# Nanobody interface with a Thermococcus sigma-70 region 4 protein

The binder covers a helical face bearing two phenylalanines, an adjoining valine-rich strand and a border of charged residues. This surface belongs to an RNA polymerase sigma factor 70 region 4 type 2 domain-containing protein from Thermococcus, and the binder is a nanobody (VHH). All structures and binding outcomes here are computational estimates, and none has been measured.

Target sequence: MLRLPEGMERVWLMKARGMREVEIADALGISRQAVNKALKDARVKLFEAFFGLAEVFSWEVVRVNAEKGFMVARGKCLDRNVRIYAFYFPGKGIKAFFGGEFPGYVLEHAVEMGITRKPDSDELIKALES

Starting nanobody: QVQLQESGGGLEQPGGSLRLSCATSGVIYGIYEMGWYRQAPGKQRELVATFTFGGREKYADFVEGRFTISRDNAKNTVYLQMNGLRPEDTAVYYCHAVISETETFDPYSYWGQGTQVTVSS

A model of the two together, with the target as the first chain:
């Protein structure tokens, strides 16, 4: 289980939700350089988490997006390929979902992060696969 | 445009050896994983060996120590030394890499066109 440090996570989330680095710096009362470093460090940590998860489960990585906090991967279940969709949830870490059905809280998360426009599984899959 | 180009496939006898190479071309800001998959007729694509994000080597169980992945970082090239070849190793071998073409945080997977490896029975 990987969680971003609380301060780093806040900067990452503000950026993910559309704030520019200057705006984040002003809102938090810190330098632009500190914001930039937090974002670069968050990227590395999220890559470590997503690629590490894929390595543990022997999934084929298709895509990783550290800005919105998701991974698309391909695995096997009983001799069939399975799509895996994993998301970073602030304060909770990474959760992975198989196939194309998502709980409502995942759909709401995806809309809040700007991954998709509608809380709809088919629309989310289109966005993740693009 | 990032492109992956495989070479080194061919026909070999059981117990023989082949060395596959995969070269990258194009503008590359980062390579996060790079390695080899294979697909035999009528079967699904499967991992053979890869360098993971942390630089560790990962091998499929069926490799059983017979294949070795290596790389030349200066040339952005990965190799697969295949020893002890068996007829069941017959497949198209694909180079795979997860690459960022720009400074963005959104790397994607890329695939070569494949190189045929055939081990006679």
């Amino acid at each position: 289980m990987l969680r971003l440090p609380e301060g780093m996570e806040r900067v990452w989330l503000m950026k993910a939700r559309g704030m520019r680095e200057v705006e984040i710096a002003d809102a938090l009362g810190i330098s632009r350089q500190a914001v930039n470093k937090a974002l670069k460090d968050a990227r590395v940590k999220l890559f470590e988490a997503f690629f590490g998860l894929a390595e543990v489960f022997s999934w084929e990585v298709v895509r990783v997006n550290a800005e919105k906090g998701f991974m698309v991967a391909r695995g096997k279940c009983l001799d069939r390929n399975v799509r895996i969709y994993a998301f970073y949830f602030p304060g909770k870490g990474i959760k992975a979902f198989f196939g194309g059905e998502f709980p409502g809280y995942v759909l709401e998360h995806a809309v809040e992060m700007g991954i998709t426009r509608k809380p709809d599984s088919d629309e989310l899959i289109k966005a993740l696969e693009s | 445009q990032v492109q992956l180009q495989e070479s080194g496939g061919g026909l070999e006898q059981p117990g023989g050896s082949l060395r596959l190479s995969c070269a990258t071309s194009g503008v590359i800001y980062g390579i996060y994983e790079m390695g080899w998959y294979r697909q035999a007729p009528g079967k699904q694509r499967e991992l053979v060996a890869t360098f993971t994000f942390g630089g560790r080597e990962k091998y499929a169980d069926f490799v059983e120590g017979r294949f070795t992945i290596s790389r030349d970082n200066a040339k952005n090239t990965v190799y697969l030394q295949m020893n002890g070849l068996r007829p069941e190793d017959t497949a198209v071998y694909y180079c795979h890499a997860v690459i960022s073409e720009t400074e963005t945080f959104d790397p994607y997977s890329y695939w070569g066109q494949g190189t045929q490896v055939t081990v006679s029975s």

Numbering is sequential along each chain and follows no antibody scheme. Each mutant is made from and compared with the reference, meaning the best design so far.

Initially, the nanobody's CDR1 and CDR2 loops meet the helical face around target Phe47, Phe51 and Glu55. CDR3 forms backbone hydrogen bonds with target Val62, Val64 and Ala66.

## The CDR3 rim and the helical face

The first mutant changes CDR3 Thr104 to Asp. In short, predicted binding is far better. The threonine has no steady target contact, and the aspartate only grazes target Glu67. Nearby, binder Phe105 gains contact with target Phe47 and binder Tyr108 settles against target Ser130, while binder Pro107 loses its packing against target Val64. These small shifts do not readily explain so large a gain. Asp104 enters the reference.

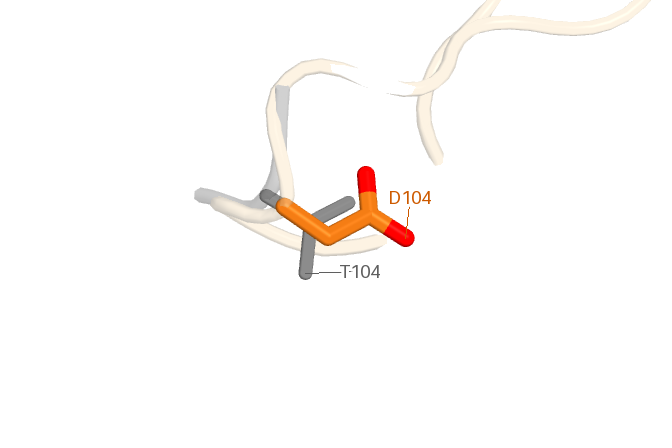
Thr104 to Asp, with the old side chain gray and the new one orange; target residues are blue in close-ups, but none is near enough to appear here. In every panel, a dashed line is a polar contact in that particular model; some don't hold up in repeat predictions, and the text doesn't count them.

The next mutant combines Tyr32 to Met and Glu33 to Phe in CDR1 with Phe53 to Ile in CDR2. The verdict is greatly reduced predicted binding. All three original residues lie against target Phe51, and binder Tyr32 and Phe53 also meet target Phe47. The mutant cannot be placed reliably, so its contacts are unknown. Removing two rings from an aromatic cluster may be the cause, but no single substitution can be blamed.

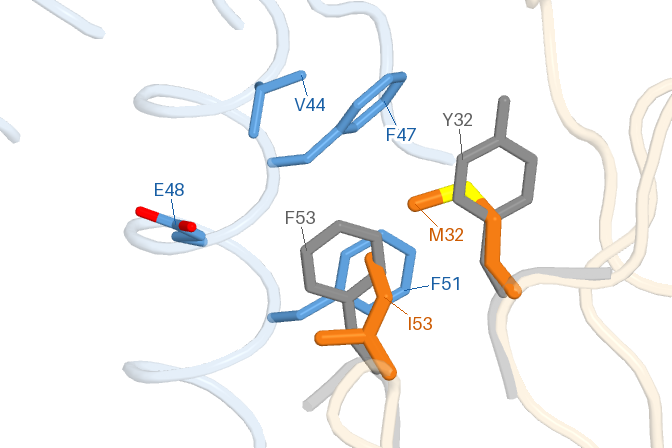
Phe53 to Ile and Tyr32 to Met, overlaid on the reference pose beside target Val44, Phe47, Glu48 and Phe51.

Changing CDR2 Lys58 to Asn has a strongly negative effect on modelled binding. The lysine hydrogen-bonds to target Ser58 and to the backbone of target Glu55, whereas the asparagine merely rests against Glu55. The shorter side chain probably cannot reach the partners that lysine has in this reference.

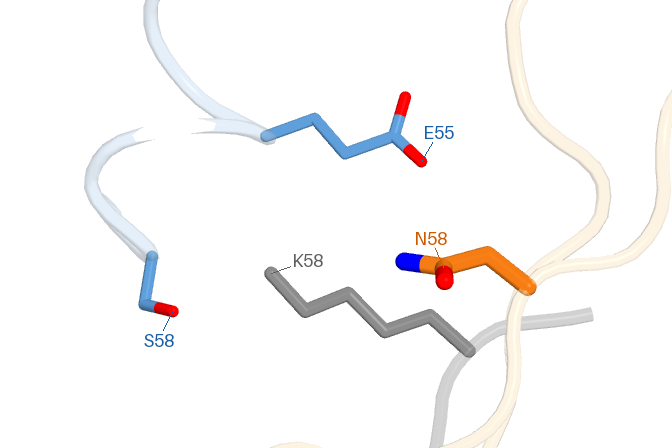
Binder Lys58 to Asn, with target Glu55 and Ser58.

## CDR3 along the target strand

For CDR3 Pro107 to Ala, the prediction in a word is better. Both residues make a backbone hydrogen bond with target Val64. Alanine gives up the proline's contact with target Phe47, while binder Phe105 gains packing against target Val44 and Ala66. A smaller side chain may let the loop seat Phe105 more fully. Ala107 is carried forward.

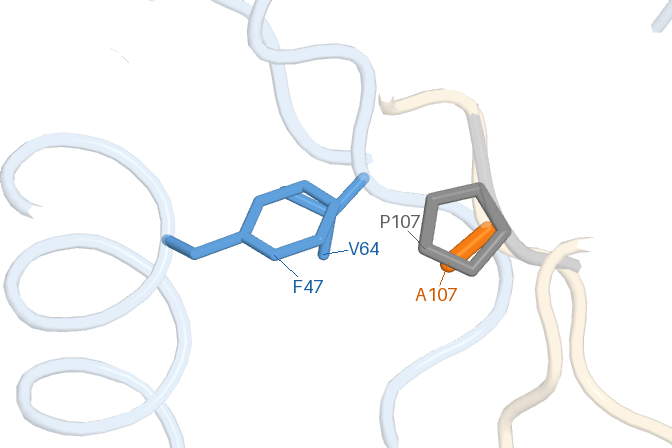
Pro107 to Ala, with target Phe47 and Val64.

Another mutant joins Tyr32 to Trp in CDR1 with Asp106 to Asn and Ser109 to Arg in CDR3. The computed verdict is sharply reduced binding. Binder Trp32 still meets both target phenylalanines, and binder Arg109 keeps the backbone pairing with target Val62 while spreading over Glu60 and Val61. Binder Asn106 retains a hydrogen bond to target Asn65 but, being uncharged, loses the salt bridge to target Arg63. Some packing elsewhere also disappears. The missing bridge is a plausible contributor, although this mutant does not isolate it.

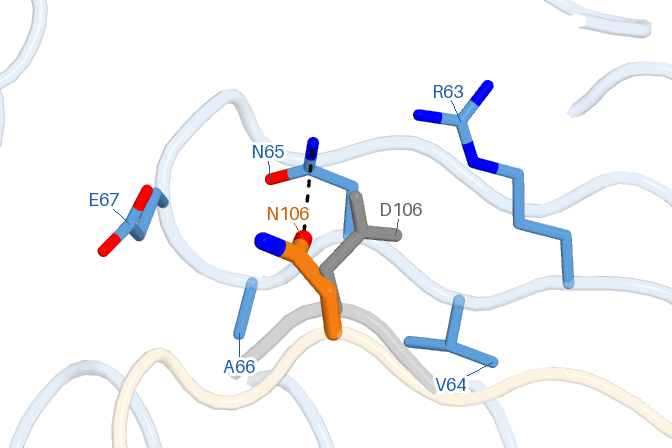
Asp106 to Asn, with the target segment from Arg63 through Glu67.

The effect of Asp106 to Ser alone on predicted binding is negative. The aspartate's salt bridge to target Arg63 and hydrogen bond to target Asn65 give way to glancing contacts, and binder Tyr108 loses its hold on target Ser130. Both replacements at position 106 remove the charge, which suggests that an acidic side chain matters opposite Arg63.

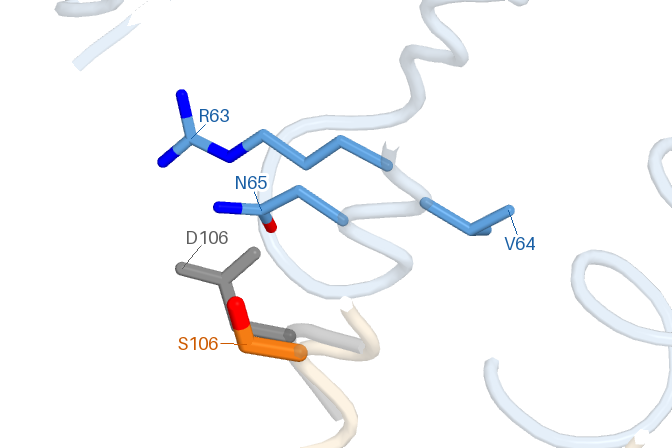
Asp106 to Ser, with target Arg63, Val64 and Asn65.

Put briefly, Ala107 to Arg is predicted to be far worse. The alanine pairs through its backbone with target Val64, but the mutant yields no trustworthy arrangement of the complex. A long, charged side chain is probably hard to accommodate where the strand meets the target's aromatic patch.

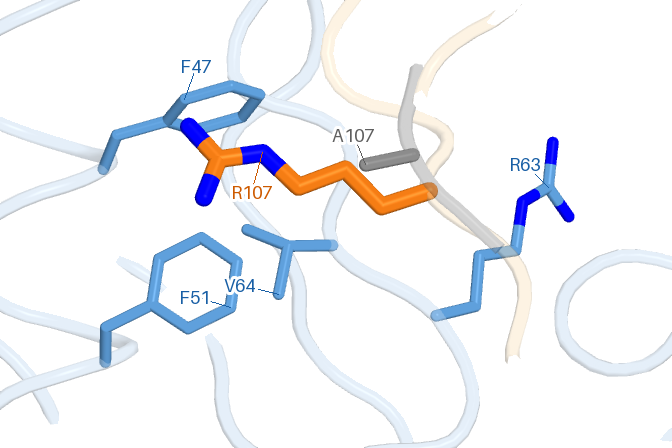
Ala107 to Arg, superposed on the reference pose with target Phe47, Phe51, Arg63 and Val64.

## The aromatic patch and its borders

The verdict on CDR1 Tyr32 to Trp by itself is essentially unchanged predicted binding. Either ring lies against target Phe47 and Phe51, so the larger one appears to do the same job. This points toward the substitutions at 106 and 109, or the combination, as the source of the loss in the earlier mutant containing Trp32. The reference keeps Tyr32.

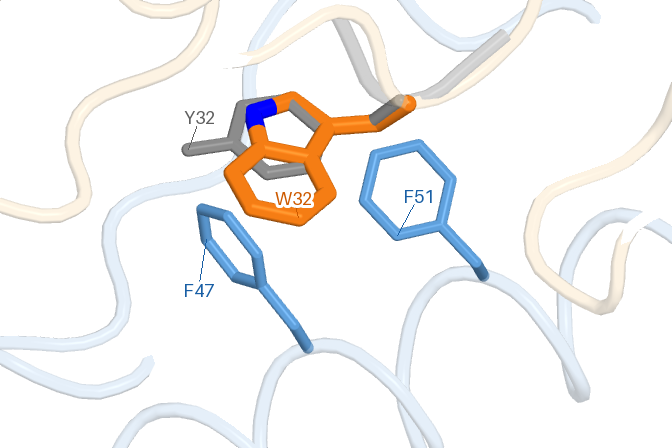
Tyr32 to Trp, with target Phe47 and Phe51.

In CDR3, Ala107 to Tyr has a large negative effect on computed binding. The tyrosine preserves the backbone bond to target Val64 and adds contact with target Phe47. In CDR2, however, Thr52 and Arg56 lose their contacts with target Glu55, including a salt bridge, and Phe53 leaves target Phe51. The added bulk seems to push the nanobody out of position on the helix.

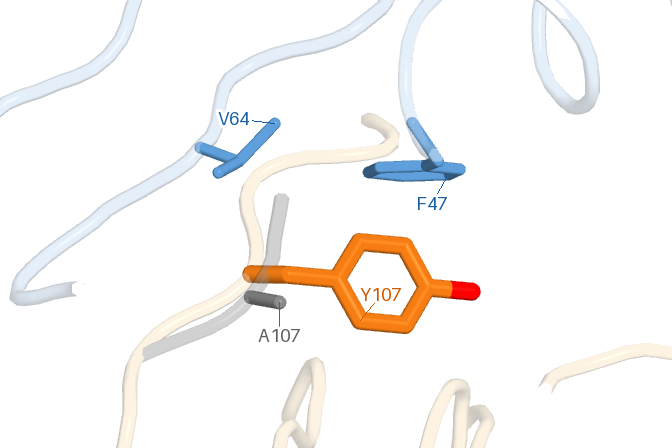
Ala107 to Tyr, with target Phe47 and Val64.

In a word, the prediction for CDR3 Asp104 to Phe is neutral. Both side chains only brush target Glu67. Since such different residues fare alike, the earlier gain at this position is unlikely to depend on negative charge and may instead reflect the removal of threonine. Asp104 stays.

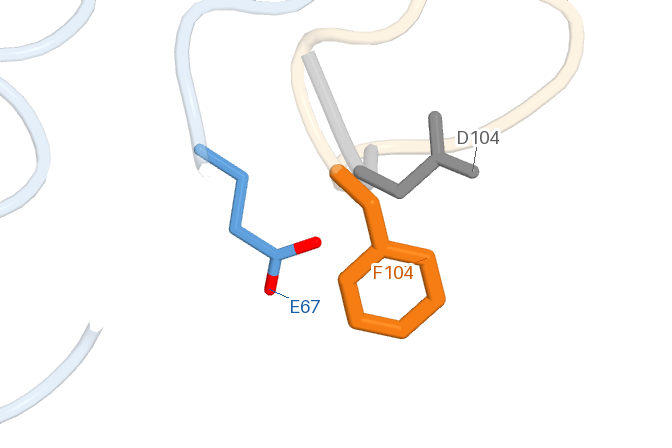
Asp104 to Phe, with target Glu67.

CDR2 Lys58 to Asn comes up again, now in a reference containing Ala107. This time the modelled verdict is roughly unchanged binding. Here the lysine only skims target Glu55 and Ser58, and the asparagine makes no lasting contact. The earlier penalty probably arises from hydrogen bonds that this reference already lacks, so the cost of a substitution can depend on the rest of the design. Lys58 is retained.

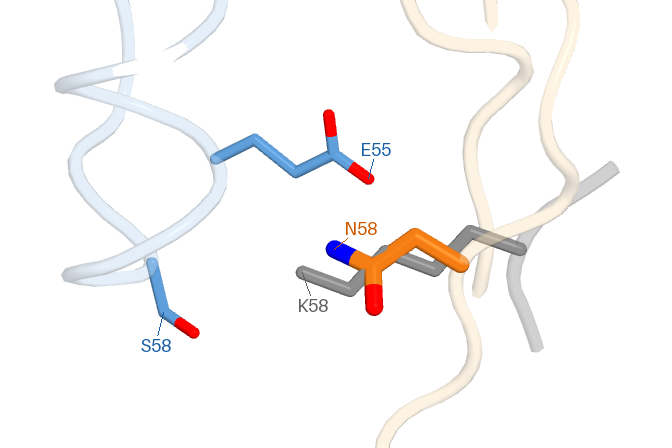
Binder Lys58 to Asn in the Ala107 background, with target Glu55 and Ser58.

The expected effect of Ala107 to Phe on binding is strongly negative. Like tyrosine, the new ring reaches target Phe47 while the backbone stays paired with target Val64. Binder Glu33, Thr52 and Phe53 lose contact with target Phe51, Glu55 and Phe47, respectively. New contacts, including a salt bridge from binder Lys58 to target Glu55, evidently do not compensate. The trouble with tyrosine is therefore unlikely to be its hydroxyl alone.

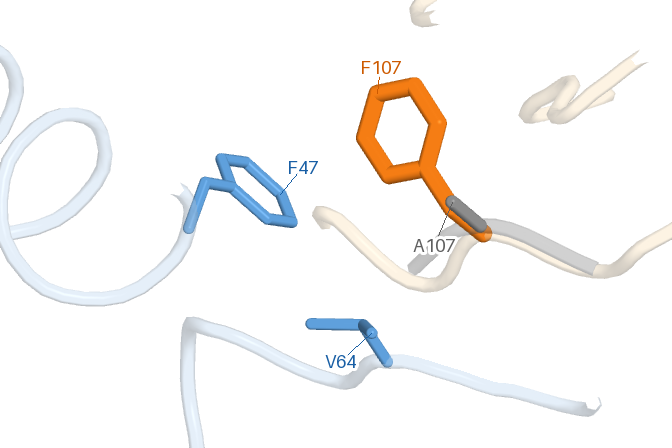
Ala107 to Phe, with target Phe47 and Val64.

## The junction of helix and strand

The next mutant carries Glu33 to Ile in CDR1, Phe53 to Tyr in CDR2 and Tyr108 to Arg in CDR3. Taken together, the one-word prediction is better. Binder Ile33 keeps the glutamate's contact with target Phe51 and also reaches target Val61, placing a nonpolar side chain against nonpolar partners. Binder Tyr53 meets target Phe47, Glu48 and Phe51, just as the phenylalanine does.

Binder Arg108 still lies along target Arg63 and bonds to the backbone of target Ser130, but it trades a hydrogen bond with Arg63 for a close approach of like charges. Binder Asp106 also loses its hydrogen bond to target Asn65. The improved chemical match at position 33 could contribute, but the gain can only be assigned to the set. All three substitutions enter the reference.

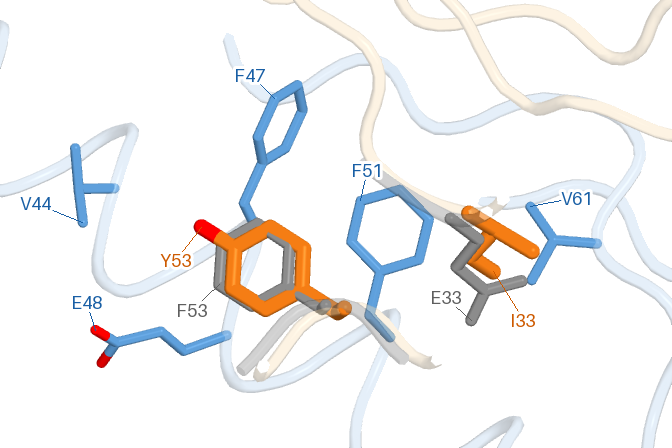
Phe53 to Tyr and Glu33 to Ile, with target Val44, Phe47, Glu48, Phe51 and Val61.

For Ala107 to Asn, the verdict is much weaker predicted binding. The backbone bond to target Val64 survives and the asparagine touches target Phe47, but binder Phe105 loses contact with target Val44. Even a modest increase in size appears to disturb the loop, and a polar amide may be a poor neighbor for the ring.

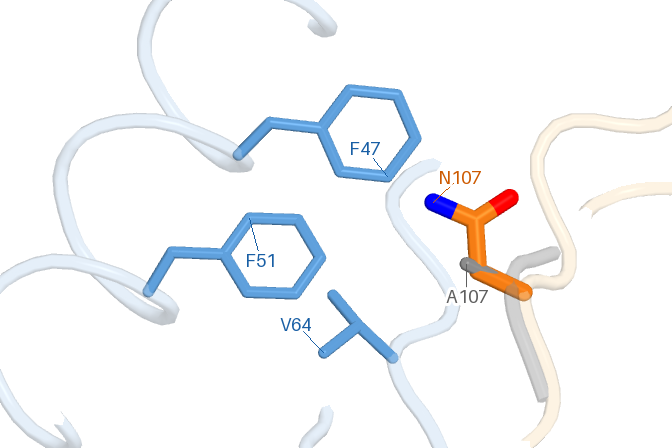
Ala107 to Asn, with target Phe47, Phe51 and Val64.

The effect of CDR1 Ile33 to Val on computed binding is about neutral. The shorter valine still meets target Phe51 but no longer reaches target Val61, while binder Lys58 regains a hydrogen bond to the backbone of target Glu55. The Val61 contact thus seems dispensable or easily offset. The reference keeps Ile33.

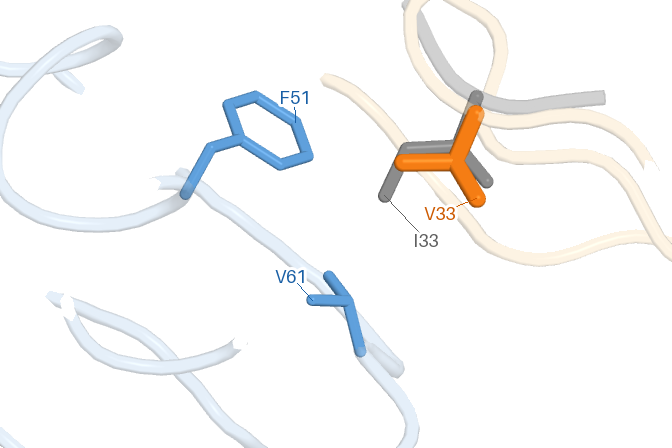
Ile33 to Val, with target Phe51 and Val61.

## The whole interface

The best design overall carries Glu33 to Ile, Phe53 to Tyr, Thr104 to Asp, Pro107 to Ala and Tyr108 to Arg. It is predicted to bind far better than the starting nanobody, and its interface is modelled with confidence.

Final nanobody: QVQLQESGGGLEQPGGSLRLSCATSGVIYGIYIMGWYRQAPGKQRELVATFTYGGREKYADFVEGRFTISRDNAKNTVYLQMNGLRPEDTAVYYCHAVISETEDFDARSYWGQGTQVTVSS

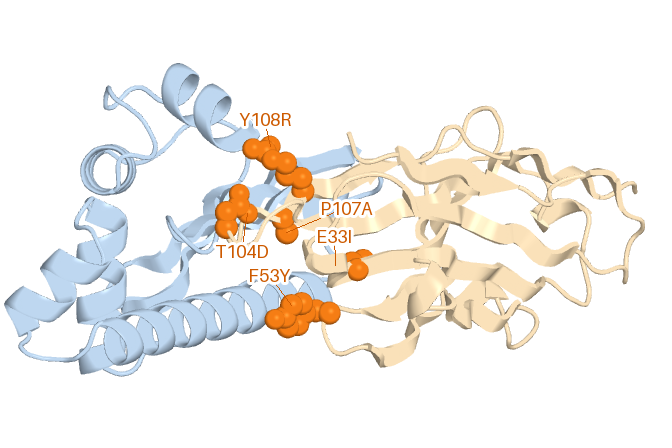
The final complex, with the target pale blue, the binder pale orange and the side chains that differ from the start as orange spheres.

Along the strand, the predictions favor a CDR3 whose backbone pairs with target Val62, Val64 and Ala66. Binder Phe105 reaches onto the helix, and an acidic residue at 106 faces target Arg63. The clearest preference is for a small side chain at binder position 107, where alanine outperforms proline and Arg, Tyr, Phe and Asn all carry large penalties. At binder position 104, Asp is favored over Thr for unclear reasons, and Phe does about as well as Asp.

Over target Phe47 and Phe51, the favored designs have aromatic residues at binder positions 32 (Tyr or Trp) and 53, with Ile or Val at 33. At the border, they keep salt bridges from binder Arg56 to target Glu55 and from framework Arg45 to target Glu60, though neither arginine is tested by substitution. Binder Lys58 appears to matter when it is placed to form hydrogen bonds.

The predictions argue against replacing both aromatic residues at 32 and 53 with aliphatic ones, a change seen only alongside Phe33. They also disfavor removing the charge at 106, or enlarging 107 to gain one local contact at the expense of the surrounding interface.